# Fitting a nanobody to a helical face of FlgN

How can a binder cover greasy side chains while satisfying the polar groups among them? This site on the flagellar protein FlgN from Arcobacteraceae poses that problem, mixing leucine, isoleucine and valine with amides and charges of both signs.

Target sequence: MVDDILNSMNEEIKSLKEAIIQDITDIKLGKNEELFKRNEAKHNIINEIMQKKVDLNNELAKLIQANFDVNIYREKVDLLEENLKELYELNKKLANIVLPIQQMYKGLVEEVTQKAGGQIFDIKA

Starting nanobody: EVQLVESGGGVVQPGGSLRLSCAASGFIIRSYLMYWYRQAAGIERELIASIFSPEFIFYVDSVKGRFTISRDNSENTMYLQMNSLRAEDTGLYYCATMIQRGGPGVKVWGQGTLVTVSS

Every structure and outcome here is computed, and none rests on a binding measurement. Numbering runs sequentially along each chain, without an antibody scheme. Each mutant is made from, and compared with, the best design so far.

## 1. What do E55G and M98W do?

The mutant ranks far lower. In the starting binder, Glu55 of the CDR2 loop contacts target Lys53 and Glu81, while Met98 of CDR3 rests against target Asn67 and Asp69. The mutant cannot be placed reliably, and neither substitution can be blamed alone.

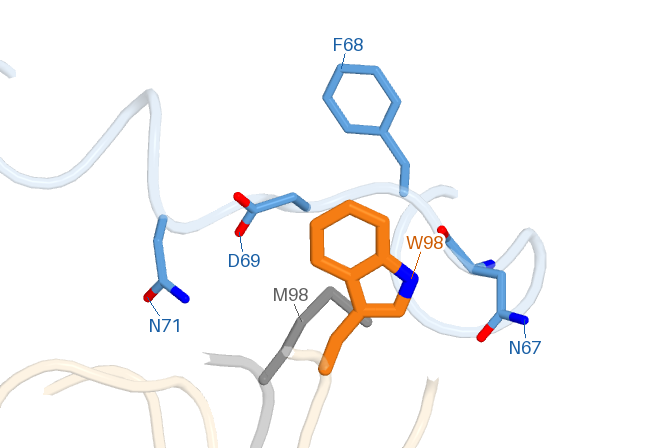
M98W near target Asn67, Asp69 and Asn71, with the old side chain gray, the new one orange and target residues blue. The close-ups each come from a single predicted structure, whose polar contacts are dashed; the description keeps to bonds found in a majority of the models.

## 2. How do R30W and F56N fare?

They underperform badly in silico. Binder Arg30 only grazes target Arg74, but Phe56 lies against target Leu56, Leu60, Val77 and Leu80. No dependable complex emerges, plausibly because polar asparagine suits that hydrophobic patch poorly, though R30W may contribute.

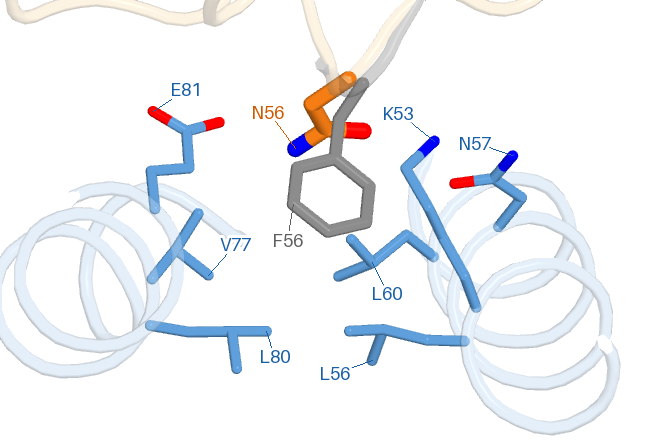
F56N, overlaid on the earlier pose, near target Leu56, Leu60 and Val77.

## 3. What follows from F52L with M98S?

The ranking holds about level, and neither is kept. Like phenylalanine, binder Leu52 meets target Val70, Arg74 and Val77. Ser98 gives up methionine's contacts and merely brushes target Asp69.

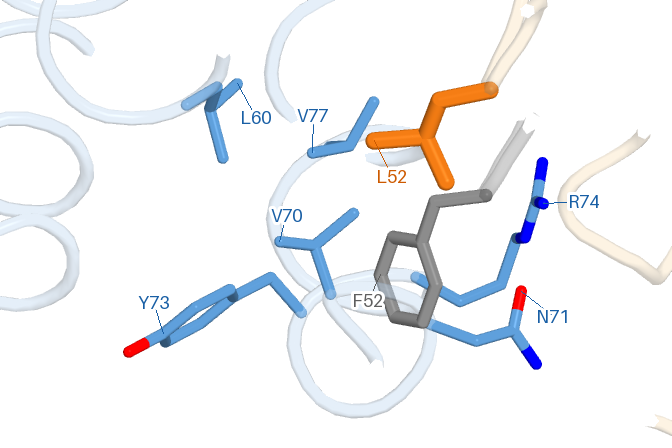
F52L beside target Val70, Arg74 and Val77.

## 4. What does F58L change?

The modelled interface deteriorates sharply. Binder Phe58 sits against target Ala61, whereas the leucine mutant finds no convincing placement. A flat ring may cover the small alanine better than a branched chain can.

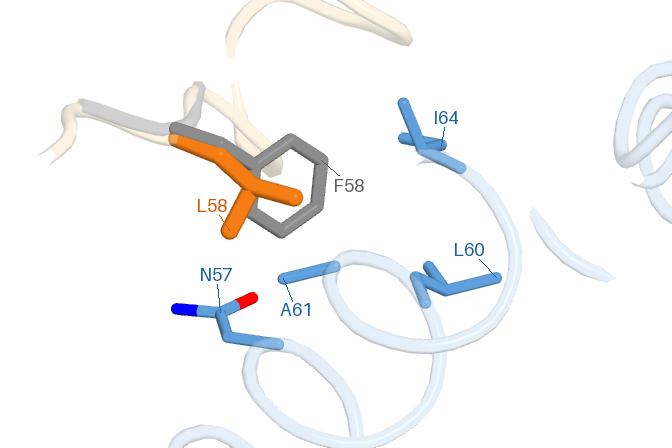
F58L, overlaid on the earlier pose, near target Ala61.

## 5. How does M98I compare?

It ranks far lower. Binder Met98 lies along target Asn67 and Asp69 and makes a backbone hydrogen bond to Asn71. The mutant's pose is uncertain; isoleucine, branching close to the backbone, may fit where neither methionine nor serine needs room and crowd the loop.

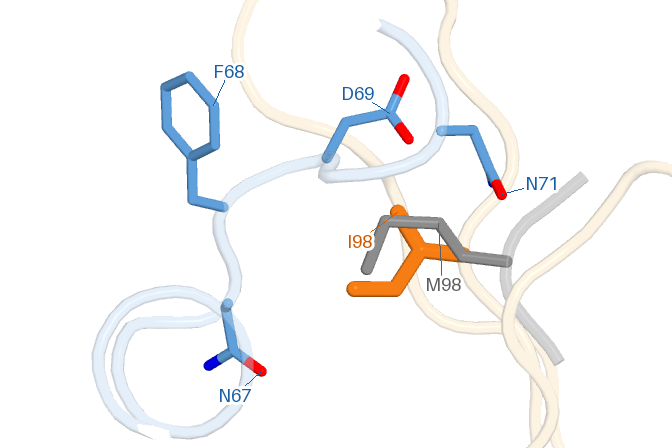
M98I beside target Asn67, Asp69 and Asn71.

## 6. What about F52L alone?

By the model, this mutant is much less likely to bind. Contacts with target Val70, Arg74 and Val77 can no longer be assigned reliably. The same leucine is tolerated alongside M98S, a difference the contacts do not explain.

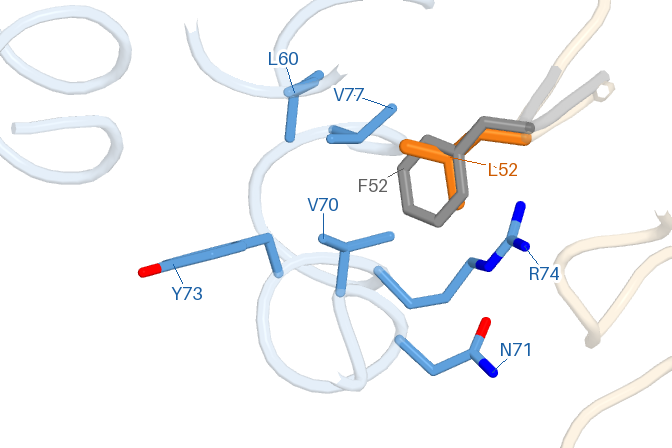
F52L near target Leu60, Val70 and Val77.

## 7. Where do F56E and Q100K rank?

They rank far lower, without a trustworthy pose. Binder Gln100 hardly reaches target Asp69, so the likelier cause is a charge replacing Phe56 against the target's leucines, although the pair is not separated.

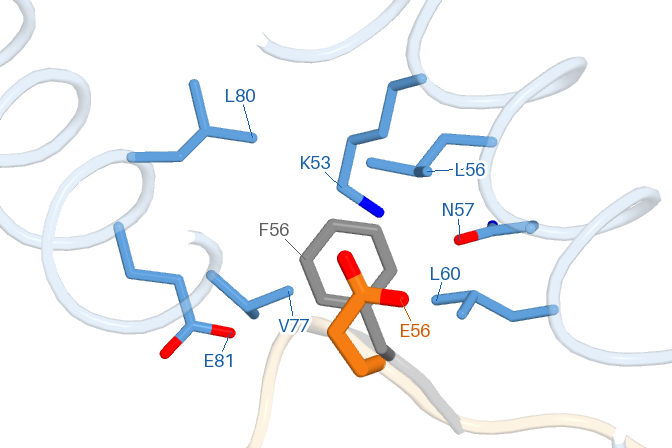
F56E, overlaid on the earlier pose, near target Leu56, Leu60 and Leu80.

## 8. What is the effect of S50D?

The mutant underperforms heavily in silico. Binder Ser50 just touches target Ile64, and aspartate leaves the complex unresolved. Stripping water from a carboxylate beside a hydrocarbon is probably costly.

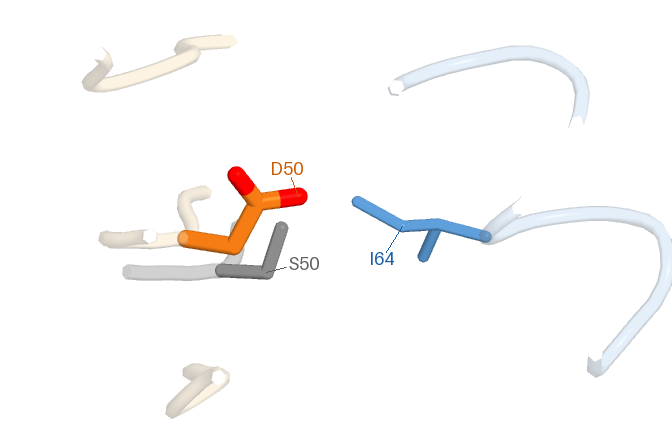
S50D beside target Ile64.

## 9. What do S31R and L33T do?

The modelled interface improves, and both CDR1 substitutions carry forward. Binder Arg31 keeps a backbone hydrogen bond to target Arg74 and adds a salt bridge to Asp78. Binder Thr33 gives up leucine's contact with target Ile64, stays against Val70 and gains hydrogen bonds to Asn71 and Arg74. Either set of polar contacts could explain the gain.

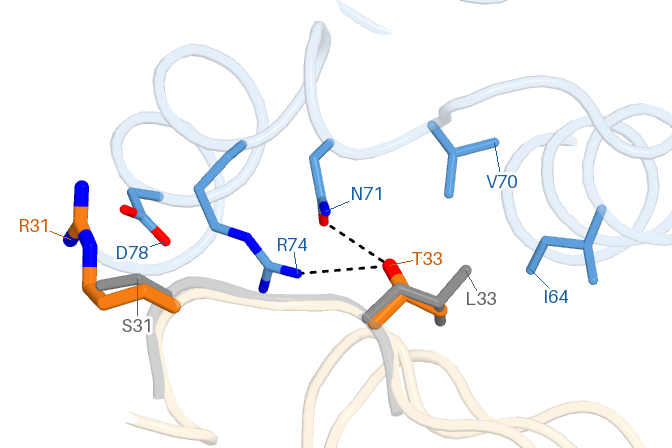
L33T and S31R with target Asn71, Arg74 and Asp78.

## 10. How does Y35A fare?

It ranks higher and becomes the best design so far. Binder Tyr35 leans on target Ile64, while alanine makes no lasting contact. Binder Thr33 now reaches that isoleucine and Phe52 reaches target Leu60, although some other contacts lapse. Removing the ring may let neighbouring residues settle closer.

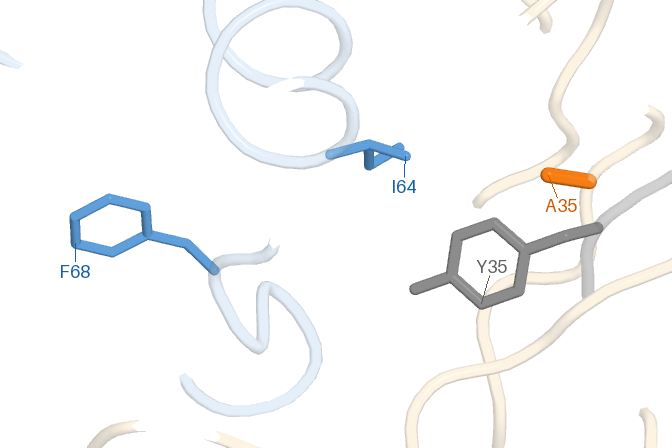
Y35A near target Ile64 and Phe68.

## 11. What does S53Y change?

Binding becomes far less likely, by the model. Binder Ser53 hydrogen-bonds to target Glu81, and tyrosine yields no credible arrangement. Its hydroxyl probably sits too far out to replace serine's.

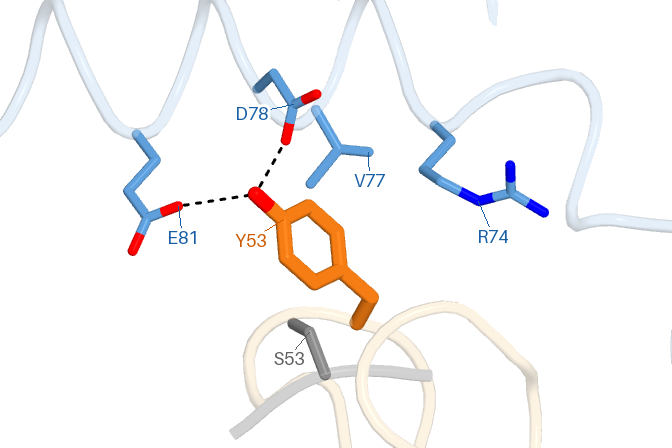
S53Y near target Asp78 and Glu81.

## 12. What follows from T33A with G105S?

This mutant outperforms the best design so far in silico and replaces it. Binder Ala33 sheds threonine's contacts except the backbone hydrogen bond to target Asn71. Ser105 touches and hydrogen-bonds to target Asp69, where glycine has no steady partner. That bond may help, but neither substitution is tested alone.

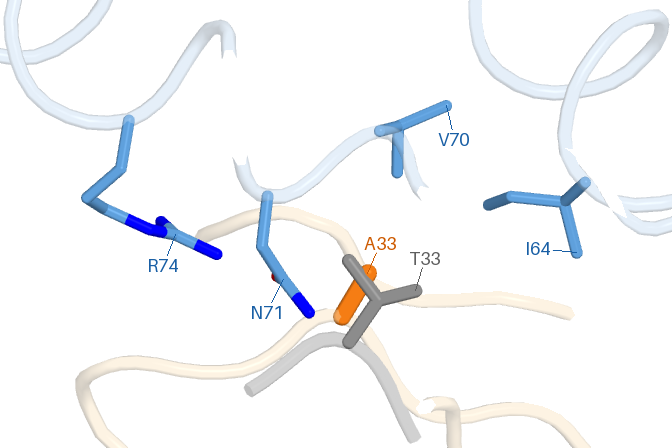
T33A beside target Ile64, Val70 and Asn71.

## 13. Where do S53R and S105K rank?

They rank far lower. Binder Arg53 trades serine's hydrogen bond for salt bridges to target Asp78 and Glu81, and Lys105 makes a similar trade at target Asp69. However, Arg53 approaches target Arg74, and binder Glu55 approaches target Glu81. Repulsion between these like charges may outweigh the new bridges.

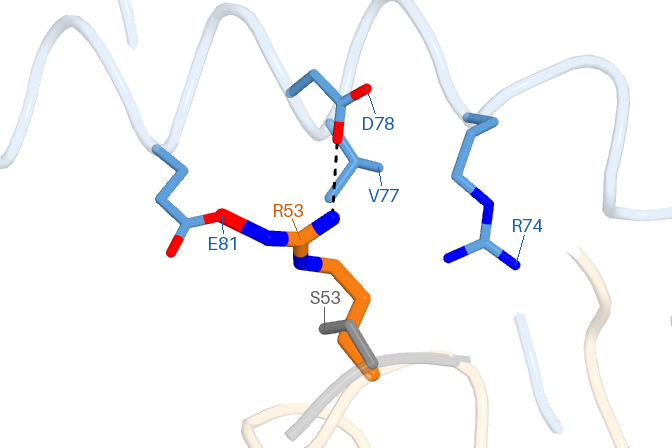
S53R among target Arg74, Asp78 and Glu81.

## 14. What is the effect of F52S?

The modelled interface deteriorates. Binder Phe52 now spans target Leu60, Val70, Tyr73, Arg74 and Val77. Serine keeps only the backbone hydrogen bond to that arginine, so lost hydrophobic cover is the likely cost.

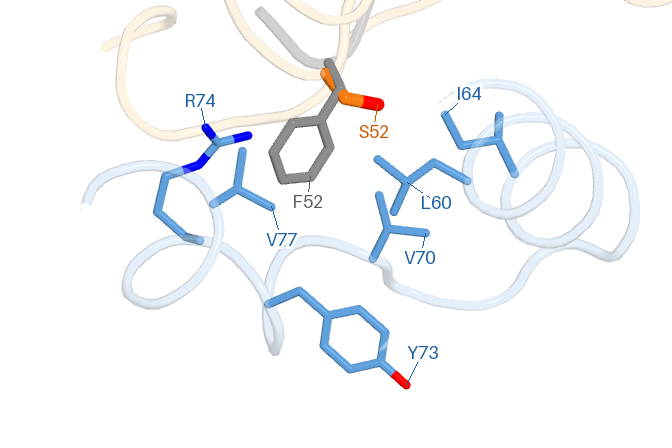
F52S facing target Leu60, Val70 and Tyr73.

## 15. How do A33E and F56V compare?

They underperform severely in silico. Binder Glu33 adds contact with target Ile64 and Val70, but Val56 only skims target Asn57, Leu60 and Val77, which phenylalanine covers. Binder Phe52 also loses target Leu60. Both the shortened side chain and the charge beside nonpolar residues could hurt.

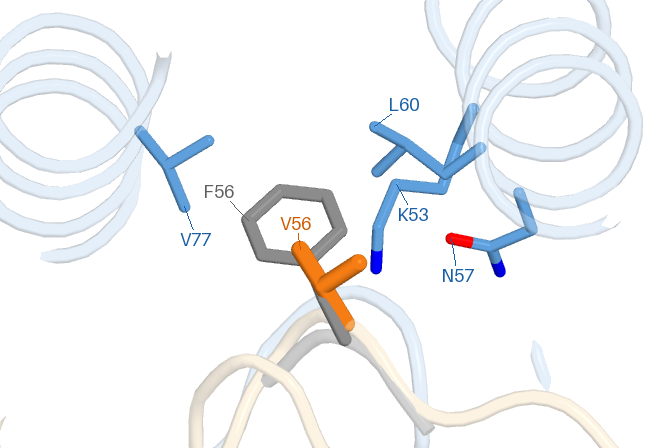
F56V near target Asn57, Leu60 and Val77, with the old binder overlaid on the new pose.

## 16. What about R31E with F52D?

The model finds binding less likely. Both positions keep their backbone hydrogen bonds to target Arg74, and binder Asp52 adds a salt bridge to it. Of phenylalanine's packing, only target Leu60 remains. The bridge seems insufficient compensation, though the charge reversal at binder position 31 may also matter.

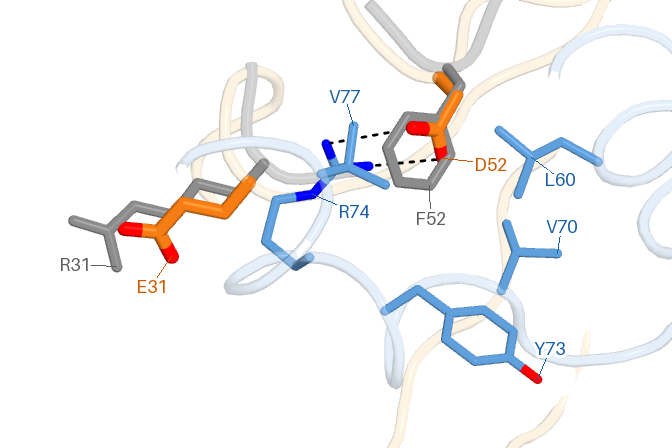
F52D and R31E near target Leu60 and Arg74.

## 17. What do R31H and K107N change?

The ranking scarcely moves, and neither is adopted. Binder His31 preserves the backbone hydrogen bond to target Arg74, and Asn107 preserves the hydrogen bond to target Asn67. Neither bond appears to need a positive charge.

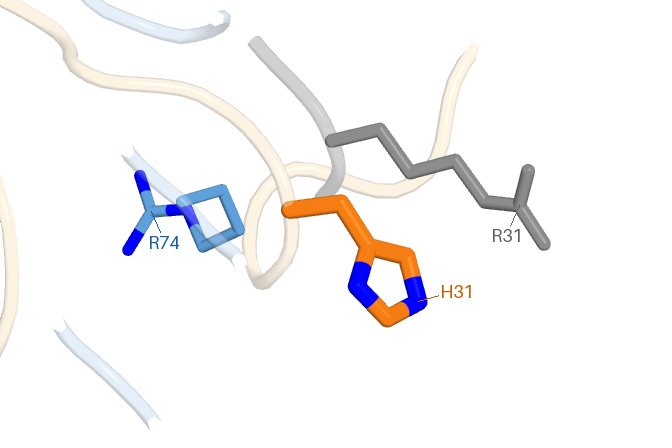
R31H beside target Arg74.

## 18. How does R30E fare?

It performs about equally in silico and is not kept. Either side chain at binder position 30 only grazes target Arg74, which may be why reversing the charge matters little.

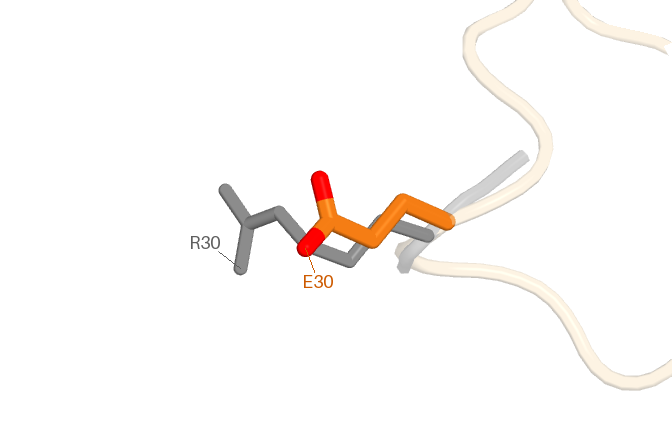
R30E, with no target residue close enough to draw.

## Which design ranks highest?

Mutant 12 does, ranking far above the start with a confidently predicted interface. Its net substitutions are S31R, L33A, Y35A and G105S.

Final sequence: EVQLVESGGGVVQPGGSLRLSCAASGFIIRRYAMAWYRQAAGIERELIASIFSPEFIFYVDSVKGRFTISRDNSENTMYLQMNSLRAEDTGLYYCATMIQRGGPSVKVWGQGTLVTVSS

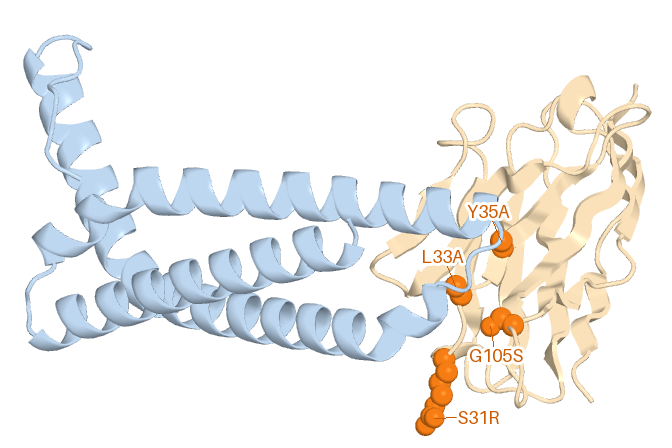
The final complex, with the target pale blue, the binder pale orange and side chains that differ from the start as orange spheres.

## What does this target want from a binder?

The predictions favor an aromatic core in CDR2: Phe52 and Phe56 over the patch around target Leu60 and Val77, and binder Phe58 against target Ala61.

Around that core, they favor small hydrogen-bonding side chains, with binder Ser53 facing target Glu81 and Ser105 facing target Asp69. Binder positions 31, 33 and 98 supply backbone hydrogen bonds to target Arg74 or Asn71. Alanine serves at 33 and 35 and methionine at 98, while 30, 31 and 107 tolerate some polar alternatives.

The predictions argue against shrinking or charging the core phenylalanines, and against aspartate at binder position 50, bulk at 53 or isoleucine at 98. Added salt bridges look like a poor trade when they cost hydrophobic cover or bring like charges together.